The site on this bacterial anti-sigma factor antagonist posed a problem of mixed chemistry. Its helices and loops presented nonpolar side chains interspersed with hydroxyl, amide and charged groups, so a binder had to cover a hydrophobic surface without stranding polar atoms away from water. The binder was a 121-residue nanobody, numbered here sequentially along its chain rather than by an antibody scheme. All structures and outcomes described were computational predictions, not experimental results.

Target sequence: MEFKLEERSQGDVVVLDVRGNLDVQSAPTLKVRLDSLVNFGHQKIVLNLSDVGFIDSTGVGSLIYAQKIINPIKGGLRIIGITPRNLNVFSVMNLTDVFSIMKTEEAAVGSFHRDDSTVH

Starting nanobody: QVQLVESGGGLVQPGGSLRLSCAASGITGRLVGTGWYRQAPGKQRELVARSVLDIYTKYADSVKGRFTISRDNDKSTVYLQMNSLKPEDTAVYYCNIVTMAFGTSDVQESWGQGTQVTVSS

The predicted pose of the binder on its target:
Amino acid sequence: MEFKLEERSQGDVVVLDVRGNLDVQSAPTLKVRLDSLVNFGHQKIVLNLSDVGFIDSTGVGSLIYAQKIINPIKGGLRIIGITPRNLNVFSVMNLTDVFSIMKTEEAAVGSFHRDDSTVH
Amino acid sequence: QVQLVESGGGLVQPGGSLRLSCAASGITGRLVGTGWYRQAPGKQRELVARSVLDIYTKYADSVKGRFTISRDNDKSTVYLQMNSLKPEDTAVYYCNIVTMAFGTSDVQESWGQGTQVTVSS
């Protein structure tokens, strides 16, 4: 399966659909796309991992990078669709509390909009 | 087969320092995680410090600013520098590593046998 990133918008939230494996060959593509999104001012990003086959150590590194570059005060990173196999990688590495992992796209997108609405 | 040998534990007065070492051998995959956990009598094992891919480090709140996890350049020995030790730091300390086979999501967790740290006046 060829690695693909498909970008969608839900208001001011970017949903990035990741397909394929997240590994040494694909991690640079993800990092470049995230850098571009942040450089253009996007602050609310959802990564959809439902079509990701496996995540190796370089893939884990790219997700830690994503968490670090997106300002959590103005938005943040949400992860949806992670498979039980790939979630186990996070659990064994003691990373499950680093990421905001949510059950659905609606929950992830809503987590940004409710906070914004409450402020003003 | 991965083998971990901890050393550097012992008895120390409050305010003192210890440096724990964990020598690893038999690693066949990529070393992706290193850490220290501790278990005091009658309590559950708890995370003390963890380093992931050398780019993310997490410390228990109770040890932040006092303890530092590190490893040597050949990446076969993991250290825990413990400064400003308190009686509540008394526990058996365990080294932990996580390895991952290249091109997979297969992870293996390995544990040492533990080294006792006792902080008392």

Each mutant was made from, and compared with, the running best, which was initially the starting nanobody. Substitutions always refer to the binder.

## V107->K

V107, in the binder's CDR3, rested against the target's helical V89 and V92. Our calculations indicated that V107->K strongly disfavored complex formation. No reliable binding geometry emerged, plausibly because the lysine brought a charge to a nonpolar patch that could not compensate for its desolvation.

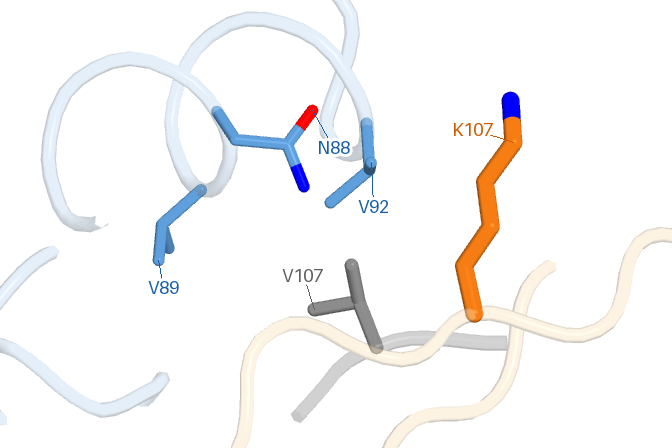
V107->K beside target N88, V89 and V92, with the old side chain gray, the new one orange and target residues blue. These views use one predicted model apiece and draw its polar contacts as dashes; the text goes by what most predictions agree on, which may be fewer bonds.

## V98->E/S105->F

In CDR3, V98 lay against target V92 and M93, while S105 grazed target F54, I55, R85, N86 and V89. Introducing V98->E/S105->F greatly decreased the predicted affinity. The mutant could not be placed with confidence. A buried carboxylate or an oversized ring could each have been responsible, and the pairing did not distinguish them.

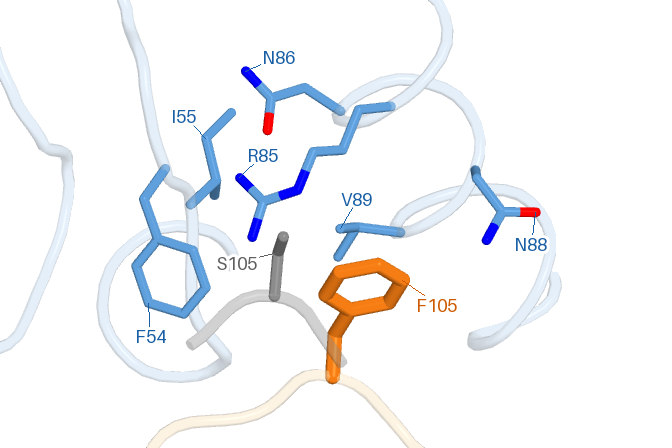
S105->F near target F54, I55, R85, N86, N88 and V89.

## V98->M

The next mutant changed only the binder's V98, the partner of target V92 and M93. Where V98->M was made, modelled affinity slipped. Methionine retained both contacts, and binder V107 additionally reached target M93, so the contacts did not explain the decline. The position may have preferred a compact side chain to a long, flexible one.

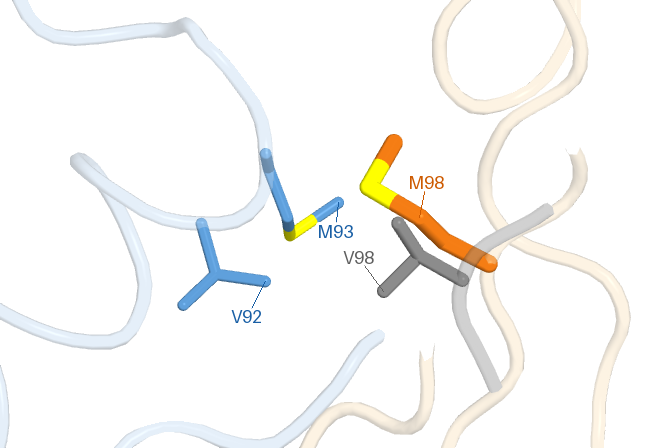
V98->M with target V92 and M93.

## Y56->S

Y56, in CDR2, covered the target's I64, L95 and V98. The calculations indicated that Y56->S disfavored binding. Serine reached only I64 of that cluster. Binder R50 gained a hydrogen bond to the backbone of target N94 and a salt bridge with target D97, but these apparently did not replace the nonpolar burial afforded by the ring.

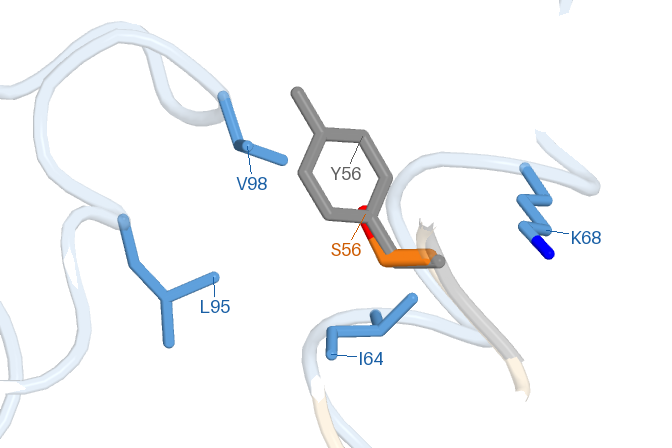
Y56->S among target I64, K68, L95 and V98.

## R30->Y

R30, in CDR1, leaned against target S57 and hydrogen-bonded to both it and T58. Introducing R30->Y lowered the computed affinity. Tyrosine only brushed S57, although binder S105 and D106 gained a hydrogen bond and a salt bridge, respectively, with target R85. The ring probably gave up the local polar contacts without offering anything in return.

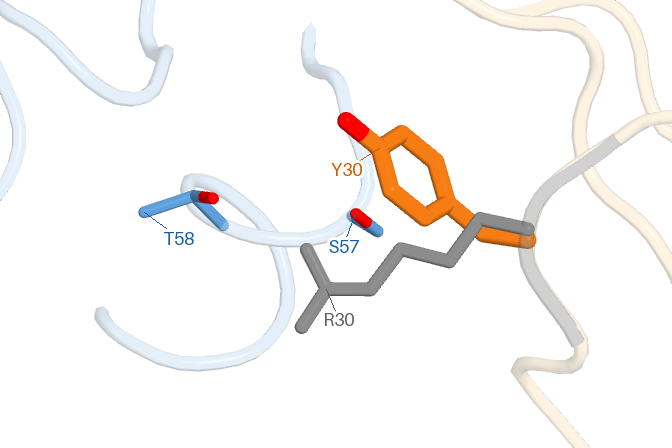
R30->Y beside target S57 and T58.

## S105->I

The binder's S105 made light contact with target F54, I55, R85, N86 and V89. With S105->I, predicted affinity fell steeply. No dependable pose was found. Despite the hydrophobic neighbors, the space may have been too tight or too polar for isoleucine, an interpretation also consistent with the earlier phenylalanine mutant.

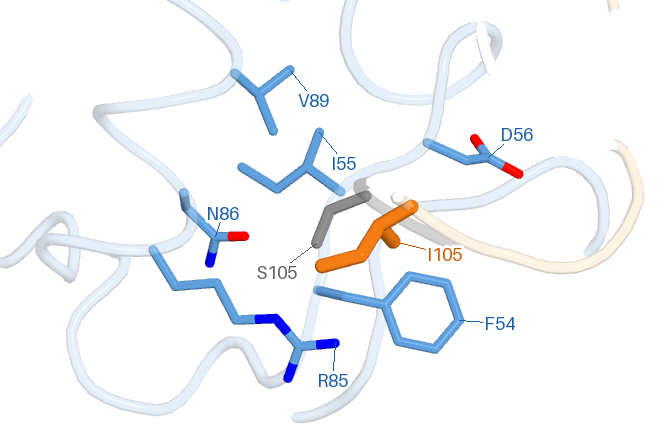
S105->I near target F54, I55, D56, R85, N86 and V89.

## T104->A/V107->L

Within CDR3, T104 skimmed target F54, I55 and D56, and V107 met target V89 and V92. Our calculations indicated that T104->A/V107->L heavily disfavored association. The binding mode was left unresolved. Both changes were chemically modest, suggesting that the loop depended on precise shape or on the threonine hydroxyl, though neither substitution was isolated.

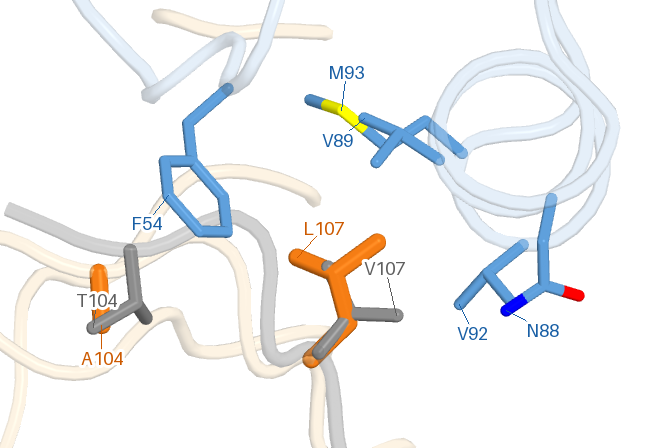
T104->A/V107->L with target F54, N88, V89, V92 and M93.

## I55->L/G103->R

The binder's I55, in CDR2, contacted target I64 and hydrogen-bonded through its backbone to target K68; G103, in CDR3, lay at the fringe of target F54 and D56. Introducing I55->L/G103->R increased the predicted affinity, and both substitutions were carried forward in a new running best.

Leucine kept the backbone bond but settled against target G61 instead of I64, while arginine lay against target F54. Binder V32 gained contact with target S57, and binder V52 and M100 with target M93, although binder R50 lost its packing against target N94. A closer overall fit was the likely reason, but neither substitution could be credited alone.

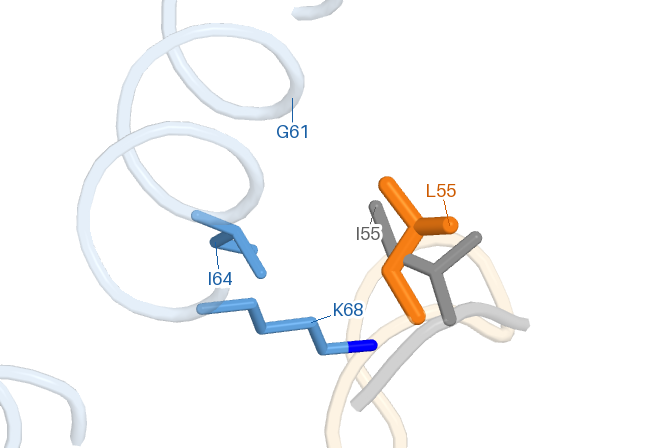
I55->L beside target G61, I64 and K68.

## D106->I

In the running best, CDR3 residue D106 formed a salt bridge with target R85. Where D106->I was made, expected affinity dropped. Isoleucine scarcely reached R85, and contacts shifted elsewhere: binder R50 and L53 gained interactions around target M93 and N94, while R30, V32 and V52 each lost one. Removal of the complementary charge was the simplest explanation.

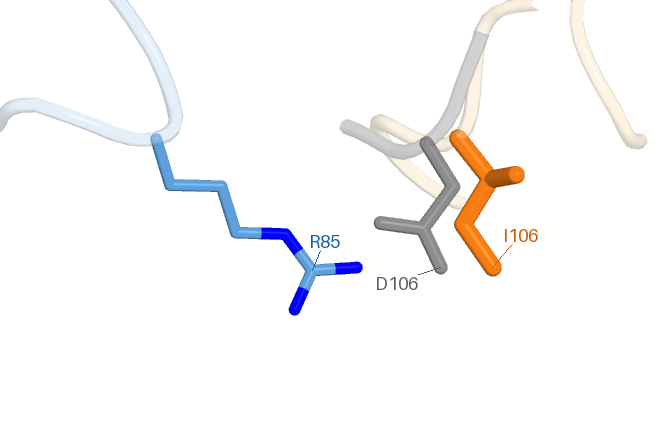
D106->I opposite target R85.

## L55->A/R103->H

Binder L55 touched target G61 and bonded through its backbone to target K68, and binder R103 lay against target F54. The calculations indicated that L55->A/R103->H disfavored complex formation. Alanine preserved the backbone bond but lost G61, and histidine only grazed target F54 and D56. Shortening both side chains probably reduced the buried surface, although their separate contributions were unknown.

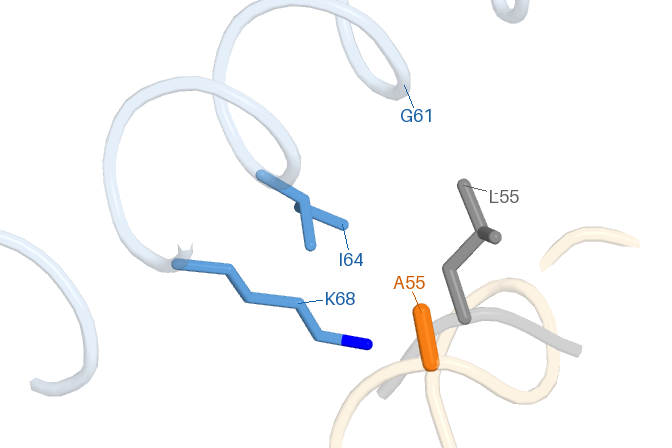
L55->A with target G61, I64 and K68.

## L53->M/Y56->F

In CDR2, L53 sat against target S57 and V60, and Y56 against target I64, L95 and V98. Introducing L53->M/Y56->F sharply reduced the modelled affinity. Methionine extended its reach to target G61 and M93, but phenylalanine retained only target V98, and binder R50, V52 and M100 all lost their packing against M93. The longer side chain may have displaced its neighbors, or the missing hydroxyl may have let the ring shift.

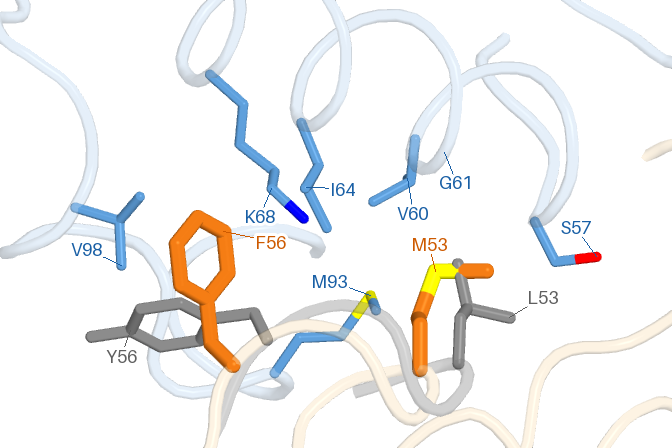
L53->M/Y56->F among target S57, V60, G61, I64, K68, M93 and V98.

## L53->E/K58->S

Binder L53 contacted target S57 and V60, while K58, also in CDR2, formed a salt bridge with target D97. With L53->E/K58->S, computed affinity fell markedly. The complex had no well-defined arrangement. Placing a carboxylate beside a valine and removing an ion pair were both plausible costs.

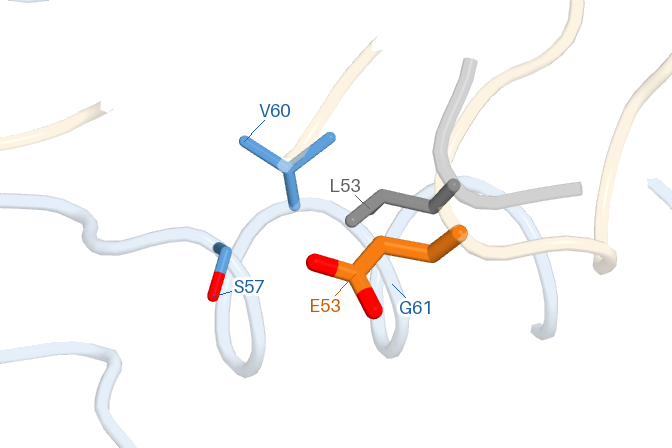
L53->E near target S57, V60 and G61.

## R103->F/T104->F

Binder R103 rested against target F54, and T104 lightly touched target F54, I55, D56 and R85. Our calculations indicated that R103->F/T104->F strongly disfavored binding. F103 held no persistent contact with the target, and F104 made a backbone hydrogen bond to target R85. Binder R30, V32 and R50 also lost contacts, suggesting that the adjacent rings altered how the nanobody was seated.

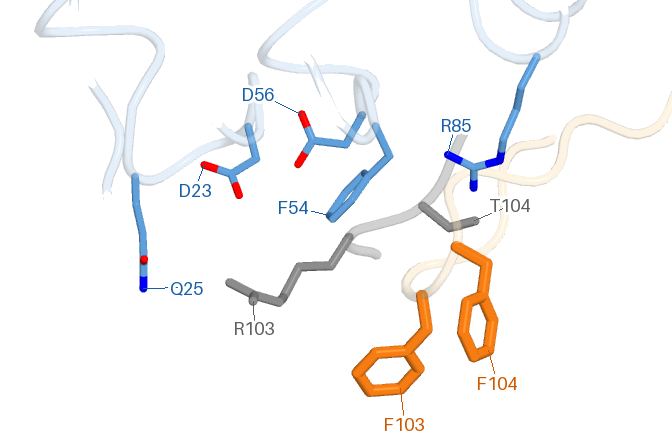
R103->F/T104->F with target D23, Q25, F54, D56 and R85.

## R30->P

The binder's R30 still lay against target S57 and hydrogen-bonded to it and T58. Introducing R30->P raised the predicted affinity, and this mutant became the running best. Proline made only glancing contact with S57, so direct contacts did not account for the gain. Tyrosine had lost the same bonds and fared worse, albeit in the starting background, which suggested an effect particular to proline, perhaps restraint of CDR1 in a suitable conformation.

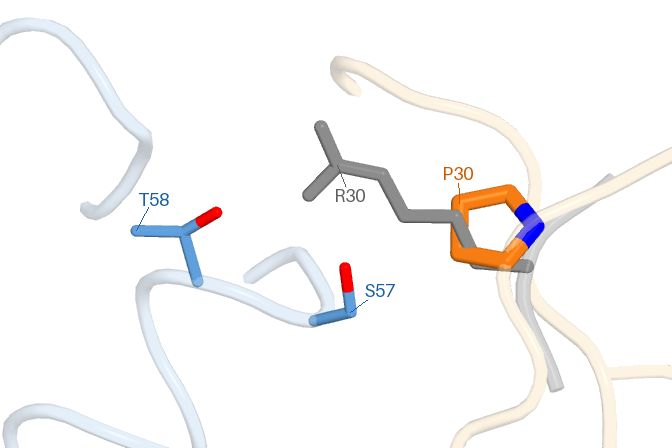
R30->P beside target S57 and T58.

## L55->F/S105->G

Binder L55 now engaged the target only through its backbone bond to K68. Binder S105 nestled against target F54 and R85 and hydrogen-bonded to target N86 and the backbone of target I55. Where L55->F/S105->G was made, predicted affinity fell steeply. No credible pose was obtained. Glycine removed the hydroxyl and probably loosened CDR3, although crowding by the phenylalanine could not be excluded.

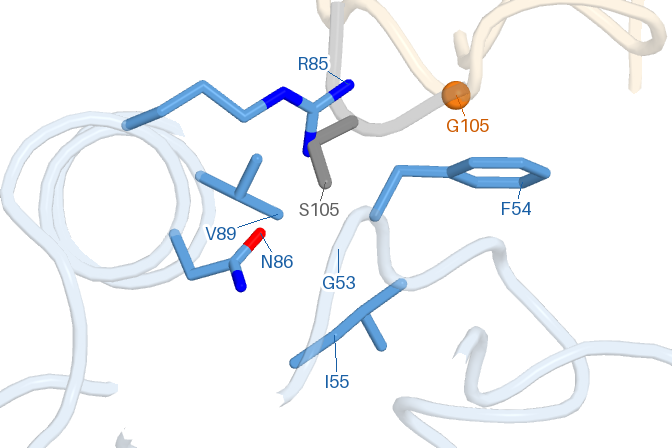
S105->G among target G53, F54, I55, R85, N86 and V89.

## The final design and the requirements of the site

The best design overall carried R30->P/I55->L/G103->R. It was predicted to bind far better than the starting nanobody, with moderate confidence in the modelled interface.

Final nanobody: QVQLVESGGGLVQPGGSLRLSCAASGITGPLVGTGWYRQAPGKQRELVARSVLDLYTKYADSVKGRFTISRDNDKSTVYLQMNSLKPEDTAVYYCNIVTMAFRTSDVQESWGQGTQVTVSS

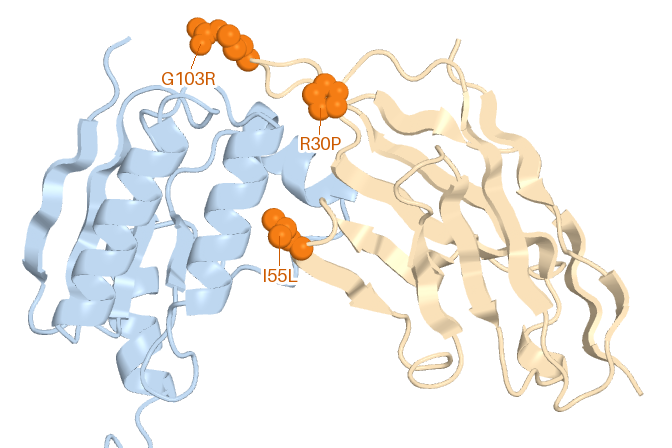
The final complex, with the target pale blue, the binder pale orange and side chains that differ from the start as orange spheres.

The predictions favored a closely fitted nonpolar core. Binder V32, V52, V98, M100 and V107 together covered the target's V89, V92 and M93, with valine preferred to the alternatives tried at 98 and 107. Binder L53 met target V60, and the tyrosine at 56 spanned target I64, L95 and V98. Leucine was retained at binder position 55, whose backbone bonded to target K68.

Around this core, the models favored complementary polar groups. Binder D106 paired with target R85, K58 with target D97, and R103 with target D23 while also lying against F54. The small hydroxyl-bearing T104 and S105 hydrogen-bonded to target R85 and to target I55 and N86, respectively, and binder Y37 and R50 bonded to target N94. At binder position 30, proline was favored despite making little contact.

The predictions argued against placing charge on the hydrophobic patches, trimming the ring at binder position 56, removing the acid at 106, or adding nonpolar bulk at 103 to 105, although some of this evidence came from paired substitutions. Added hydrophobicity was not rewarded in itself; the favored side chains matched the local shape and polarity of the target.